Antibody substitutions against an Aliivibrio exported protein

The target was a putative exported protein from Aliivibrio, possibly just one domain of it, and the binder was an antibody Fv.

Target: MKKILLSLSVLLFSANLSAAPMIEKNRVVCDNQKSMKVFLNRKDNGKAKLPSDCKKLDYKRKGKVIKTFPNKGFVEFETKAGQTFYAPTSAVKR

Starting design: VH: EVHLLESGGNLVQPGGSLRLSCAASGFTFSSGRFSWVRQAPGKGLEWVSGVKLKGDKTDYADAVKGRFTITRDNSKNTLYLQMNSLRAEDTAIYYCAKHILYITTFALDSWGQGTLVTVSS VL: DIQMTQSPSSLSASVGDRVTITCQASQDIYKQLAWYQQKPGKAPELRIYDRNNLHTGVPSRFSGSGSGTDFTFTISSLQPEDIATYYCQQLDPLPFTFGPGTKVDIK

Co-folded model of the target and the binder:
Amino acid sequence: MKKILLSLSVLLFSANLSAAPMIEKNRVVCDNQKSMKVFLNRKDNGKAKLPSDCKKLDYKRKGKVIKTFPNKGFVEFETKAGQTFYAPTSAVKR
Amino acid sequence: EVHLLESGGNLVQPGGSLRLSCAASGFTFSSGRFSWVRQAPGKGLEWVSGVKLKGDKTDYADAVKGRFTITRDNSKNTLYLQMNSLRAEDTAIYYCAKHILYITTFALDSWGQGTLVTVSS
Amino acid sequence: DIQMTQSPSSLSASVGDRVTITCQASQDIYKQLAWYQQKPGKAPELRIYDRNNLHTGVPSRFSGSGSGTDFTFTISSLQPEDIATYYCQQLDPLPFTFGPGTKVDIK
Repeated sequence: MKKILLSLSVLLFSANLSAAPMIEKNRVVCDNQKSMKVFLNRKDNGKAKLPSDCKKLDYKRKGKVIKTFPNKGFVEFETKAGQTFYAPTSAVKR
Repeated sequence: EVHLLESGGNLVQPGGSLRLSCAASGFTFSSGRFSWVRQAPGKGLEWVSGVKLKGDKTDYADAVKGRFTITRDNSKNTLYLQMNSLRAEDTAIYYCAKHILYITTFALDSWGQGTLVTVSS
Repeated sequence: DIQMTQSPSSLSASVGDRVTITCQASQDIYKQLAWYQQKPGKAPELRIYDRNNLHTGVPSRFSGSGSGTDFTFTISSLQPEDIATYYCQQLDPLPFTFGPGTKVDIK
């Protein structure tokens, strides 16, 4: 039996990365890994103060992911203005 | 108190080279992000170049790309602009400026007094 | 590159007048706009960042508003020391482009 369909899976893999990524409005970002870890590990009760190195975004930021930290649950993101920060992996939208 | 002082502006011929310096004090220099901004006589402001924290990423306006190099020396609290292949249109007052140190805000909150570069035969 | 325009290019007003300057970006820059004051023979000075936040020590007669592509800078009661050229600057994305400036004089 024919195995012609294997070549199509390679084409699908290469086509799915065309959109510029962004960090959405209202997501928390931090200027260092330590503060991002603190944020991700907090028990959320609505009263928790953000680390001073973190801020909730008031509008979306377009840019690119410049490094991933899969075991830590965050990425390093660079905005189109050239600013870098750390954001939760789940905050990245394409 | 943040203080930035440019030096090295001079009269040079077209095709010449010049190195500008910006001495900084009153803040932790290594945590700063900086830009060079120029202003031709009687004209508006033009962003020229910027350097991120620790000097690991630099950016340039198209008009100067390949001719100008921004660097920082954190041990001397000094920002530099190496200008090569100078042209008459590079004649301007050159300002160094520091960006606000917030993660979501970029504005240039401190400026030097500028140094004049004249490119003329 | 984002192109920035300003209106008017120059104006004259009396002491105590309300002065309004506008700035327009060629594309959406959200809130990433700063306003600078440059007095004759001096370096520029930051007045407003993130479209509407006063920089430390800036008098409350200065204000900013807008978002997206259209921005306004206001001096609620013009003072003699406000004679200057005012520039807007967009700060997202690189390269950071300035508007052409608005010259403000006292008549």

All structures and outcomes here were computed, and none was confirmed by experiment. Binder residues are labeled VH or VL and numbered sequentially along each chain; unlabeled residues are the target's.

In the starting design, CDR-H3 rested against Val29, Asp31, Lys55 and Gln83, while CDR-H2 formed salt bridges with Glu78. CDR-L1 covered Asp58 to Lys60, and CDR-L3 met the loop bearing Lys80 and Ala81. Each candidate was built from the best design so far, called the parent, and compared with it.

Candidate 1. VL Y30K and D92R replaced a ring lying against Tyr59 and Lys60 and an acid touching Ala81. Modeling suggested much looser binding. No reliable pose emerged, but two added positive charges plausibly suited this basic surface poorly.

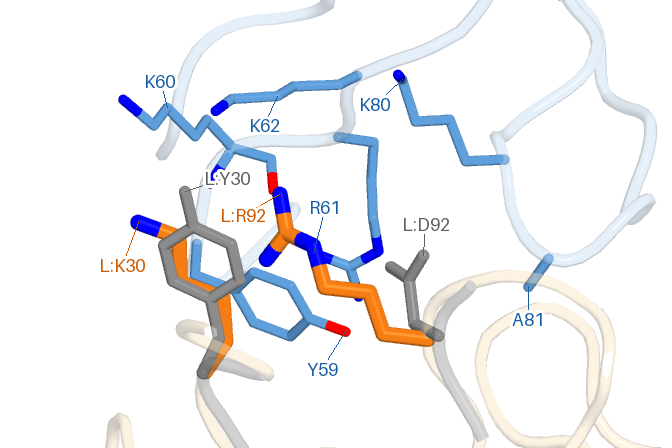
VL Y30K and D92R laid onto the parent's pose near Tyr59, Lys60 and Ala81, with old side chains gray, new ones orange and target residues blue. In every panel, a dashed line is a polar contact in that particular model; only those that persist from model to model count as bonds in the text.

Candidate 2. VH Y102T and I103S came with VL L91T. VH Ile103 had packed against Val29, Asp31 and Lys55; the other two grazed Gln83 and Ala81, respectively. The predicted interface was far worse, and the pose uncertain. Smaller, polar side chains may have surrendered hydrophobic packing.

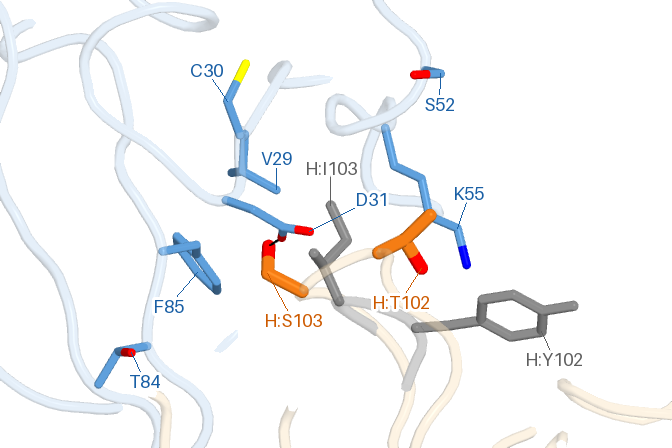
VH Y102T and I103S near Val29, Asp31 and Lys55.

Candidate 3. VH T104L removed a hydrogen-bond partner of Lys55, while VL Y30V and L91D altered residues touching Tyr59 and skimming Ala81. One would expect weaker binding. Without a dependable pose, the cause remained open.

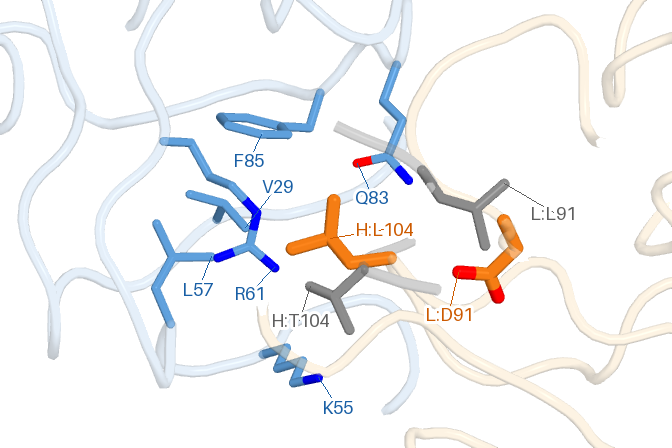
VH T104L and VL L91D near Lys55, Leu57 and Gln83.

Candidate 4. VH R33G removed a hydrogen bond to the Ala81 backbone, and VL Y30M and F96L replaced rings against Tyr59 and Ala81. The computed verdict was a severely impaired binder. Its placement was uncertain; losing both aromatic surfaces may have contributed.

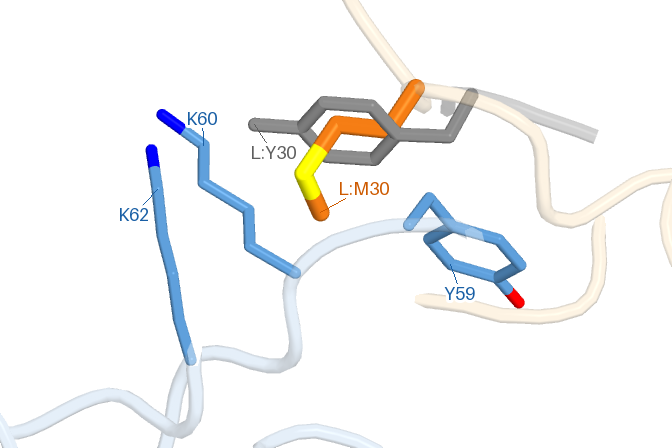
VL Y30M near Tyr59, Lys60 and Lys62.

Candidate 5. VH T104V removed the hydroxyl bonded to Lys55, and VL Y30Q replaced the ring against Tyr59 and Lys60. The modeled complex pointed to looser binding. VH Val104 packed more broadly, reaching Leu57 and Phe85, and VL Gln30 bonded to the Lys60 backbone. However, hydrogen bonds to Lys55 and Ala81, the bond from VH Ile103 to Gln83 and the Asp58 salt bridge disappeared, perhaps outweighing those gains.

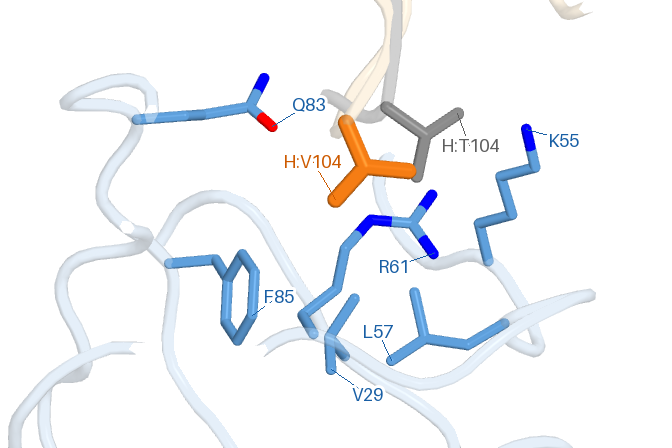
VH T104V near Lys55, Leu57 and Phe85.

Candidate 6. VH Y102M and F106V replaced rings grazing Gln83 and packing on Ala81 and Gln83, respectively. VL L94E changed a residue touching Ala81 and backbone-bonded to Lys80. The interface was predicted to be much poorer. No trustworthy pose was available to explain why.

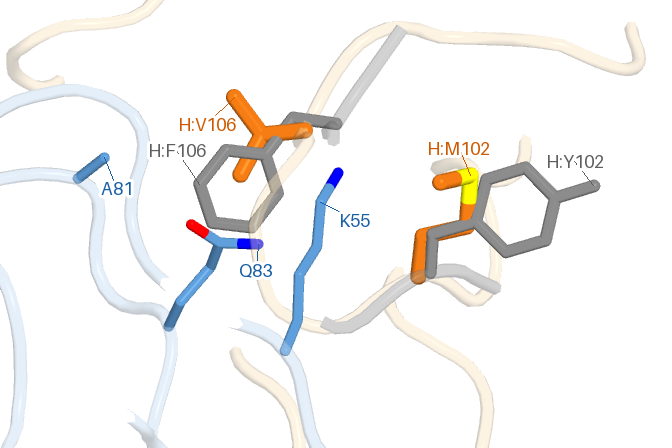
VH Y102M and F106V near Ala81 and Gln83.

Candidate 7. VL K31H removed a salt bridge with Asp58, and VL D92E lengthened the acid touching Ala81. Tighter binding was expected, and this became the parent. VL His31 packed on Tyr59, while VL Glu92 lay against Lys80 and Ala81 and formed a salt bridge with Arg61. The extra methylene probably supplied the reach, although neither substitution was tested alone.

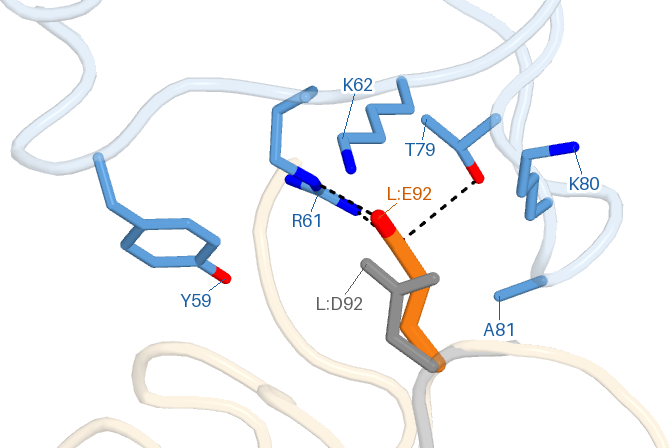
VL D92E near Arg61, Lys80 and Ala81.

Candidate 8. VH I103M changed a residue now nestled among Val29, Cys30, Cys54 and Phe85, and VL Q32R replaced a hydrogen-bond partner of Tyr59. The model judged the binder greatly impaired and could not place it confidently. Flexible methionine may have fitted poorly, or arginine may have met repulsion from the basic surface.

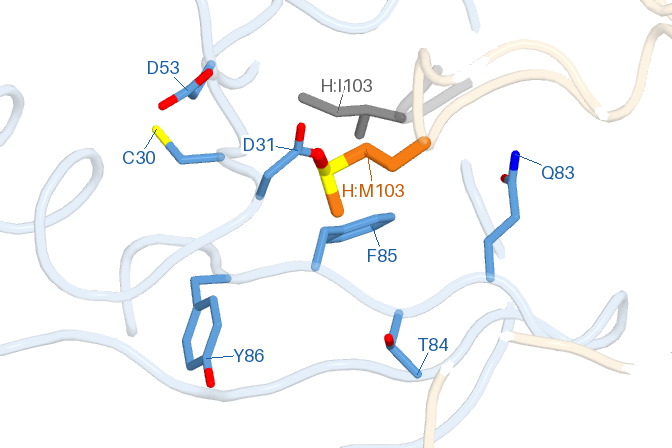
VH I103M near Cys30, Asp31 and Phe85.

Candidate 9. VH T104Q enlarged the residue bonded to Lys55, and VL E92I removed the acid paired with Arg61. Modeling indicated much looser binding, with no settled pose. Isoleucine could not have kept the salt bridge, which was one possible cost.

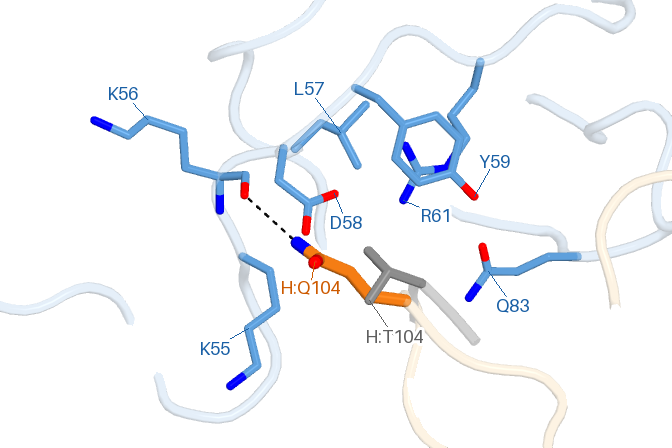
VH T104Q near Lys55, Leu57 and Tyr59.

Candidate 10. VH Y102F removed the hydroxyl from a residue backbone-bonded to Gln83, and VL E92P replaced the partner of Arg61. The computed interface was far worse, and the pose unreliable. Proline, besides lacking charge, may have distorted CDR-L3.

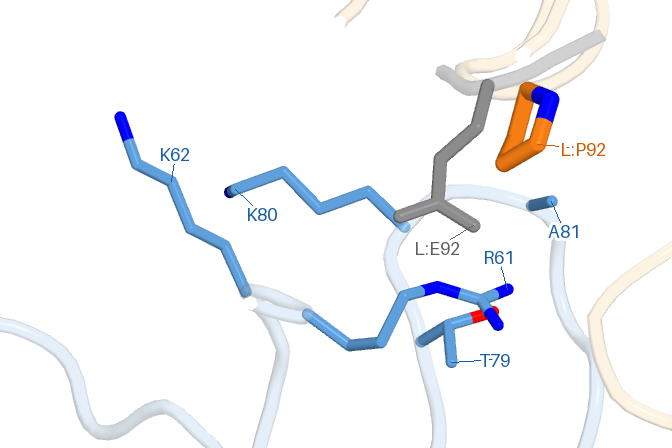
VL E92P laid onto the parent's pose near Arg61, Lys80 and Ala81.

Candidate 11. VH R33Q, K57R and F106Q changed, respectively, a residue now bonded to the Gly82 backbone, one barely reaching Glu78, and a ring spanning Ala81 to Gln83. One would expect tighter binding, and all three were carried forward. VH Gln33 made no steady contact and VH Gln106 touched only Gln83, but VH Arg57 formed a salt bridge with Glu78. Arginine's longer reach may have helped, though its share was not isolated.

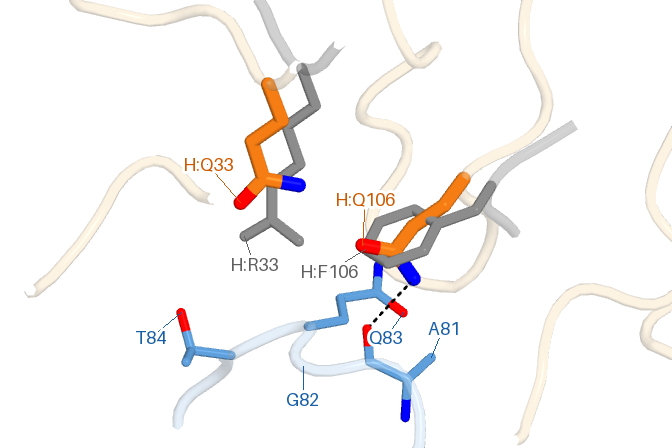
VH R33Q and F106Q near Ala81, Gly82 and Gln83.

Candidate 12. VH G32Y enlarged a residue with no steady contact, VH I103V trimmed the one against Val29, Cys30 and Asp31, and VH Q106F restored the ring beside Gln83. The predicted verdict was a badly impaired binder. All three positions kept essentially the same contacts, leaving the decline unexplained.

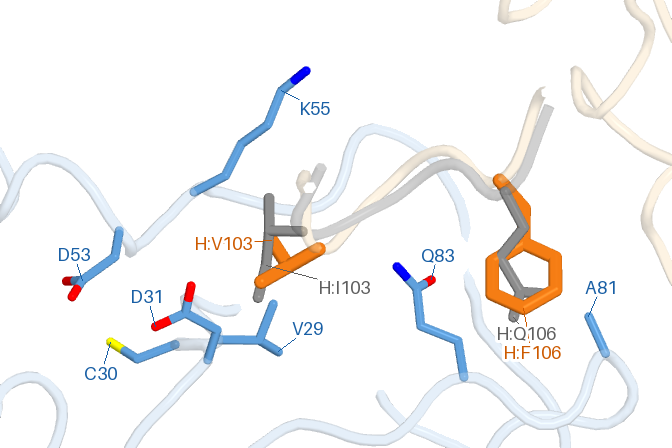
VH I103V and Q106F near Val29, Asp31 and Gln83.

Candidate 13. VH K52M and T104H altered residues packed on Gly82 and Lys55, and VL D50I replaced an acid grazing Lys55 and Tyr59. The modeled complex suggested looser binding. VH Met52 still touched Gly82, but VH His104 only skimmed the target and VL Ile50 lost contact. Despite new hydrogen bonds elsewhere, histidine may have been too bulky to settle against Lys55.

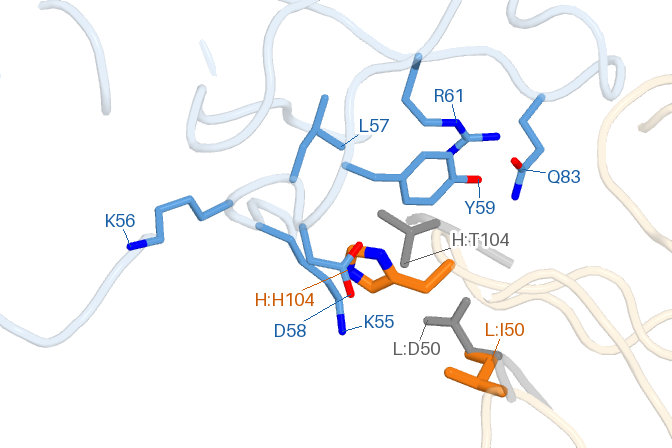
VH T104H and VL D50I near Lys55, Asp58 and Tyr59.

Candidate 14. VL Q32A, D50P and E92G replaced, respectively, a residue bonded to Tyr59, one brushing Lys55 and Tyr59, and the partner of Arg61. The predicted interface was far poorer. The antibody adopted a different pose in which none of the three made steady contact, suggesting that the lost polar groups had helped orient VL.

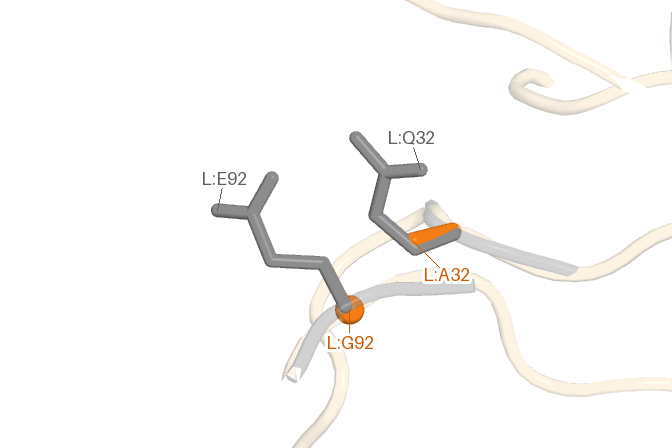
VL Q32A and E92G, with the parent laid onto the candidate's pose.

Candidate 15. VH I103V shortened the residue against Val29, Cys30 and Asp31, VH T105A trimmed one grazing Gln83, and VL P93E replaced a proline against Lys80. Tighter binding was expected, making this the parent. VH Val103 exchanged Asp31 for Asp53, Cys54 and Lys55, VH Ala105 backbone-bonded to Gln83, and VL Glu93 packed on Lys80. VL His31 gained a hydrogen bond to Asp58, and VL Glu92 traded its Arg61 bridge for one to Tyr59. Smaller side chains perhaps let CDR-H3 settle closer, but valine had also appeared in candidate 12, so its accompanying substitutions apparently mattered.

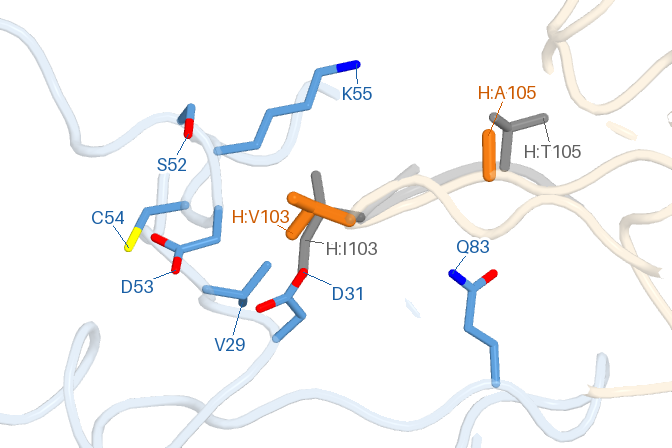
VH I103V and T105A near Val29, Cys54 and Gln83.

Candidate 16. VH V103Y enlarged the residue against Val29, Cys30 and Cys54, and VL F96V shrank the ring against Ala81. The computed verdict was an impaired binder. VH Tyr103 bonded to the Ser52 backbone but left Val29 and both cysteines, while VL Val96 barely reached Ala81. Hydrogen bonds from VL to Asp58 and Tyr59 also vanished. Poorer nonpolar fit may have outweighed new polar contacts elsewhere.

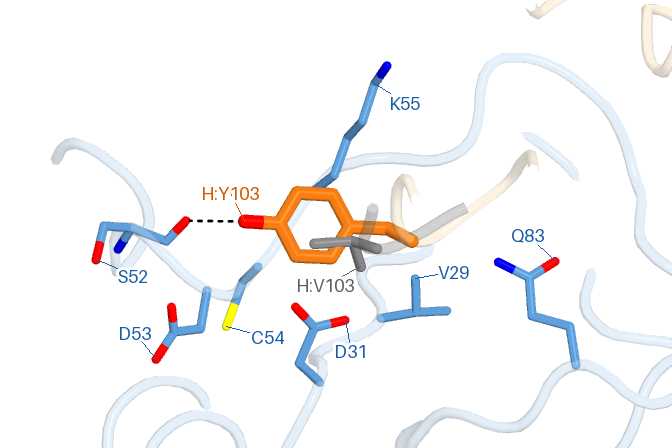
VH V103Y near Val29, Ser52 and Asp53.

Candidate 17. VL Q32E, E93D and L94F changed, respectively, residues bonded to Tyr59, packed on Lys80, and backbone-bonded to Lys80 beside Ala81. Modeling suggested much looser binding. VL Glu32 kept its bond and VL Asp93 gained a salt bridge with Lys80, but VL Phe94 lost the backbone bond, and CDR-H3 lost packing on Val29, Asp53 and Lys55. The larger ring may have shifted the fit.

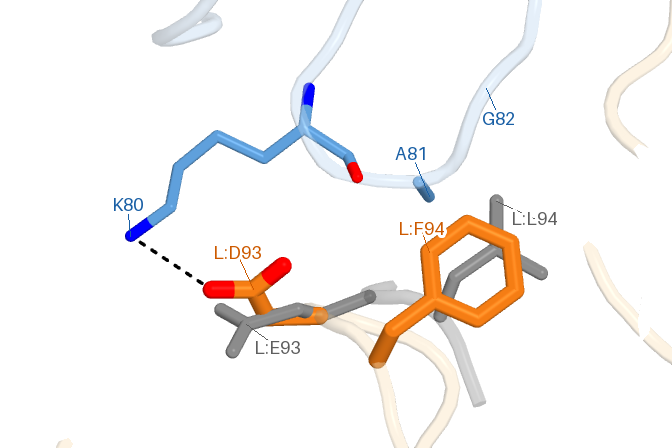
VL E93D and L94F near Lys80, Ala81 and Gly82.

The best design overall was candidate 15, with a confidently modeled interface and far better predicted binding than the start. It carried VH R33Q, K57R, I103V, T105A and F106Q, plus VL K31H, D92E and P93E.

Final design: VH: EVHLLESGGNLVQPGGSLRLSCAASGFTFSSGQFSWVRQAPGKGLEWVSGVKLKGDRTDYADAVKGRFTITRDNSKNTLYLQMNSLRAEDTAIYYCAKHILYVTAQALDSWGQGTLVTVSS VL: DIQMTQSPSSLSASVGDRVTITCQASQDIYHQLAWYQQKPGKAPELRIYDRNNLHTGVPSRFSGSGSGTDFTFTISSLQPEDIATYYCQQLEELPFTFGPGTKVDIK

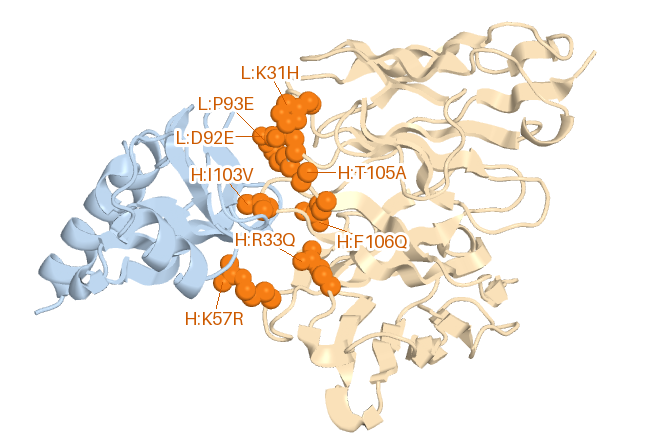
The whole final complex, with the target pale blue, the binder pale orange and side chains differing from the start as orange spheres.

Because substitutions always came in groups, preferences at single positions remained inferences. In VH, the predictions favored a compact, branched hydrophobic residue at 103 against Val29, Cys30 and Cys54, threonine at 104 against Lys55, and backbone hydrogen bonds from Tyr102, Val103 and Ala105 of that chain to Gln83. They also favored arginine at VH 57 facing Glu78, despite the nearby Lys64.

In VL, they favored tyrosine at 30, histidine at 31, glutamine at 32 and glutamate at 92 around Asp58 and Tyr59. Against Lys80 and Ala81, they favored VL Glu93, Leu94 with its backbone bond, and Phe96. They disfavored adding positive charge to CDR-L1 or CDR-L3, replacing VL Tyr30 or Phe96, removing the acid at VL 92, and adding bulk at VH 103 or 104.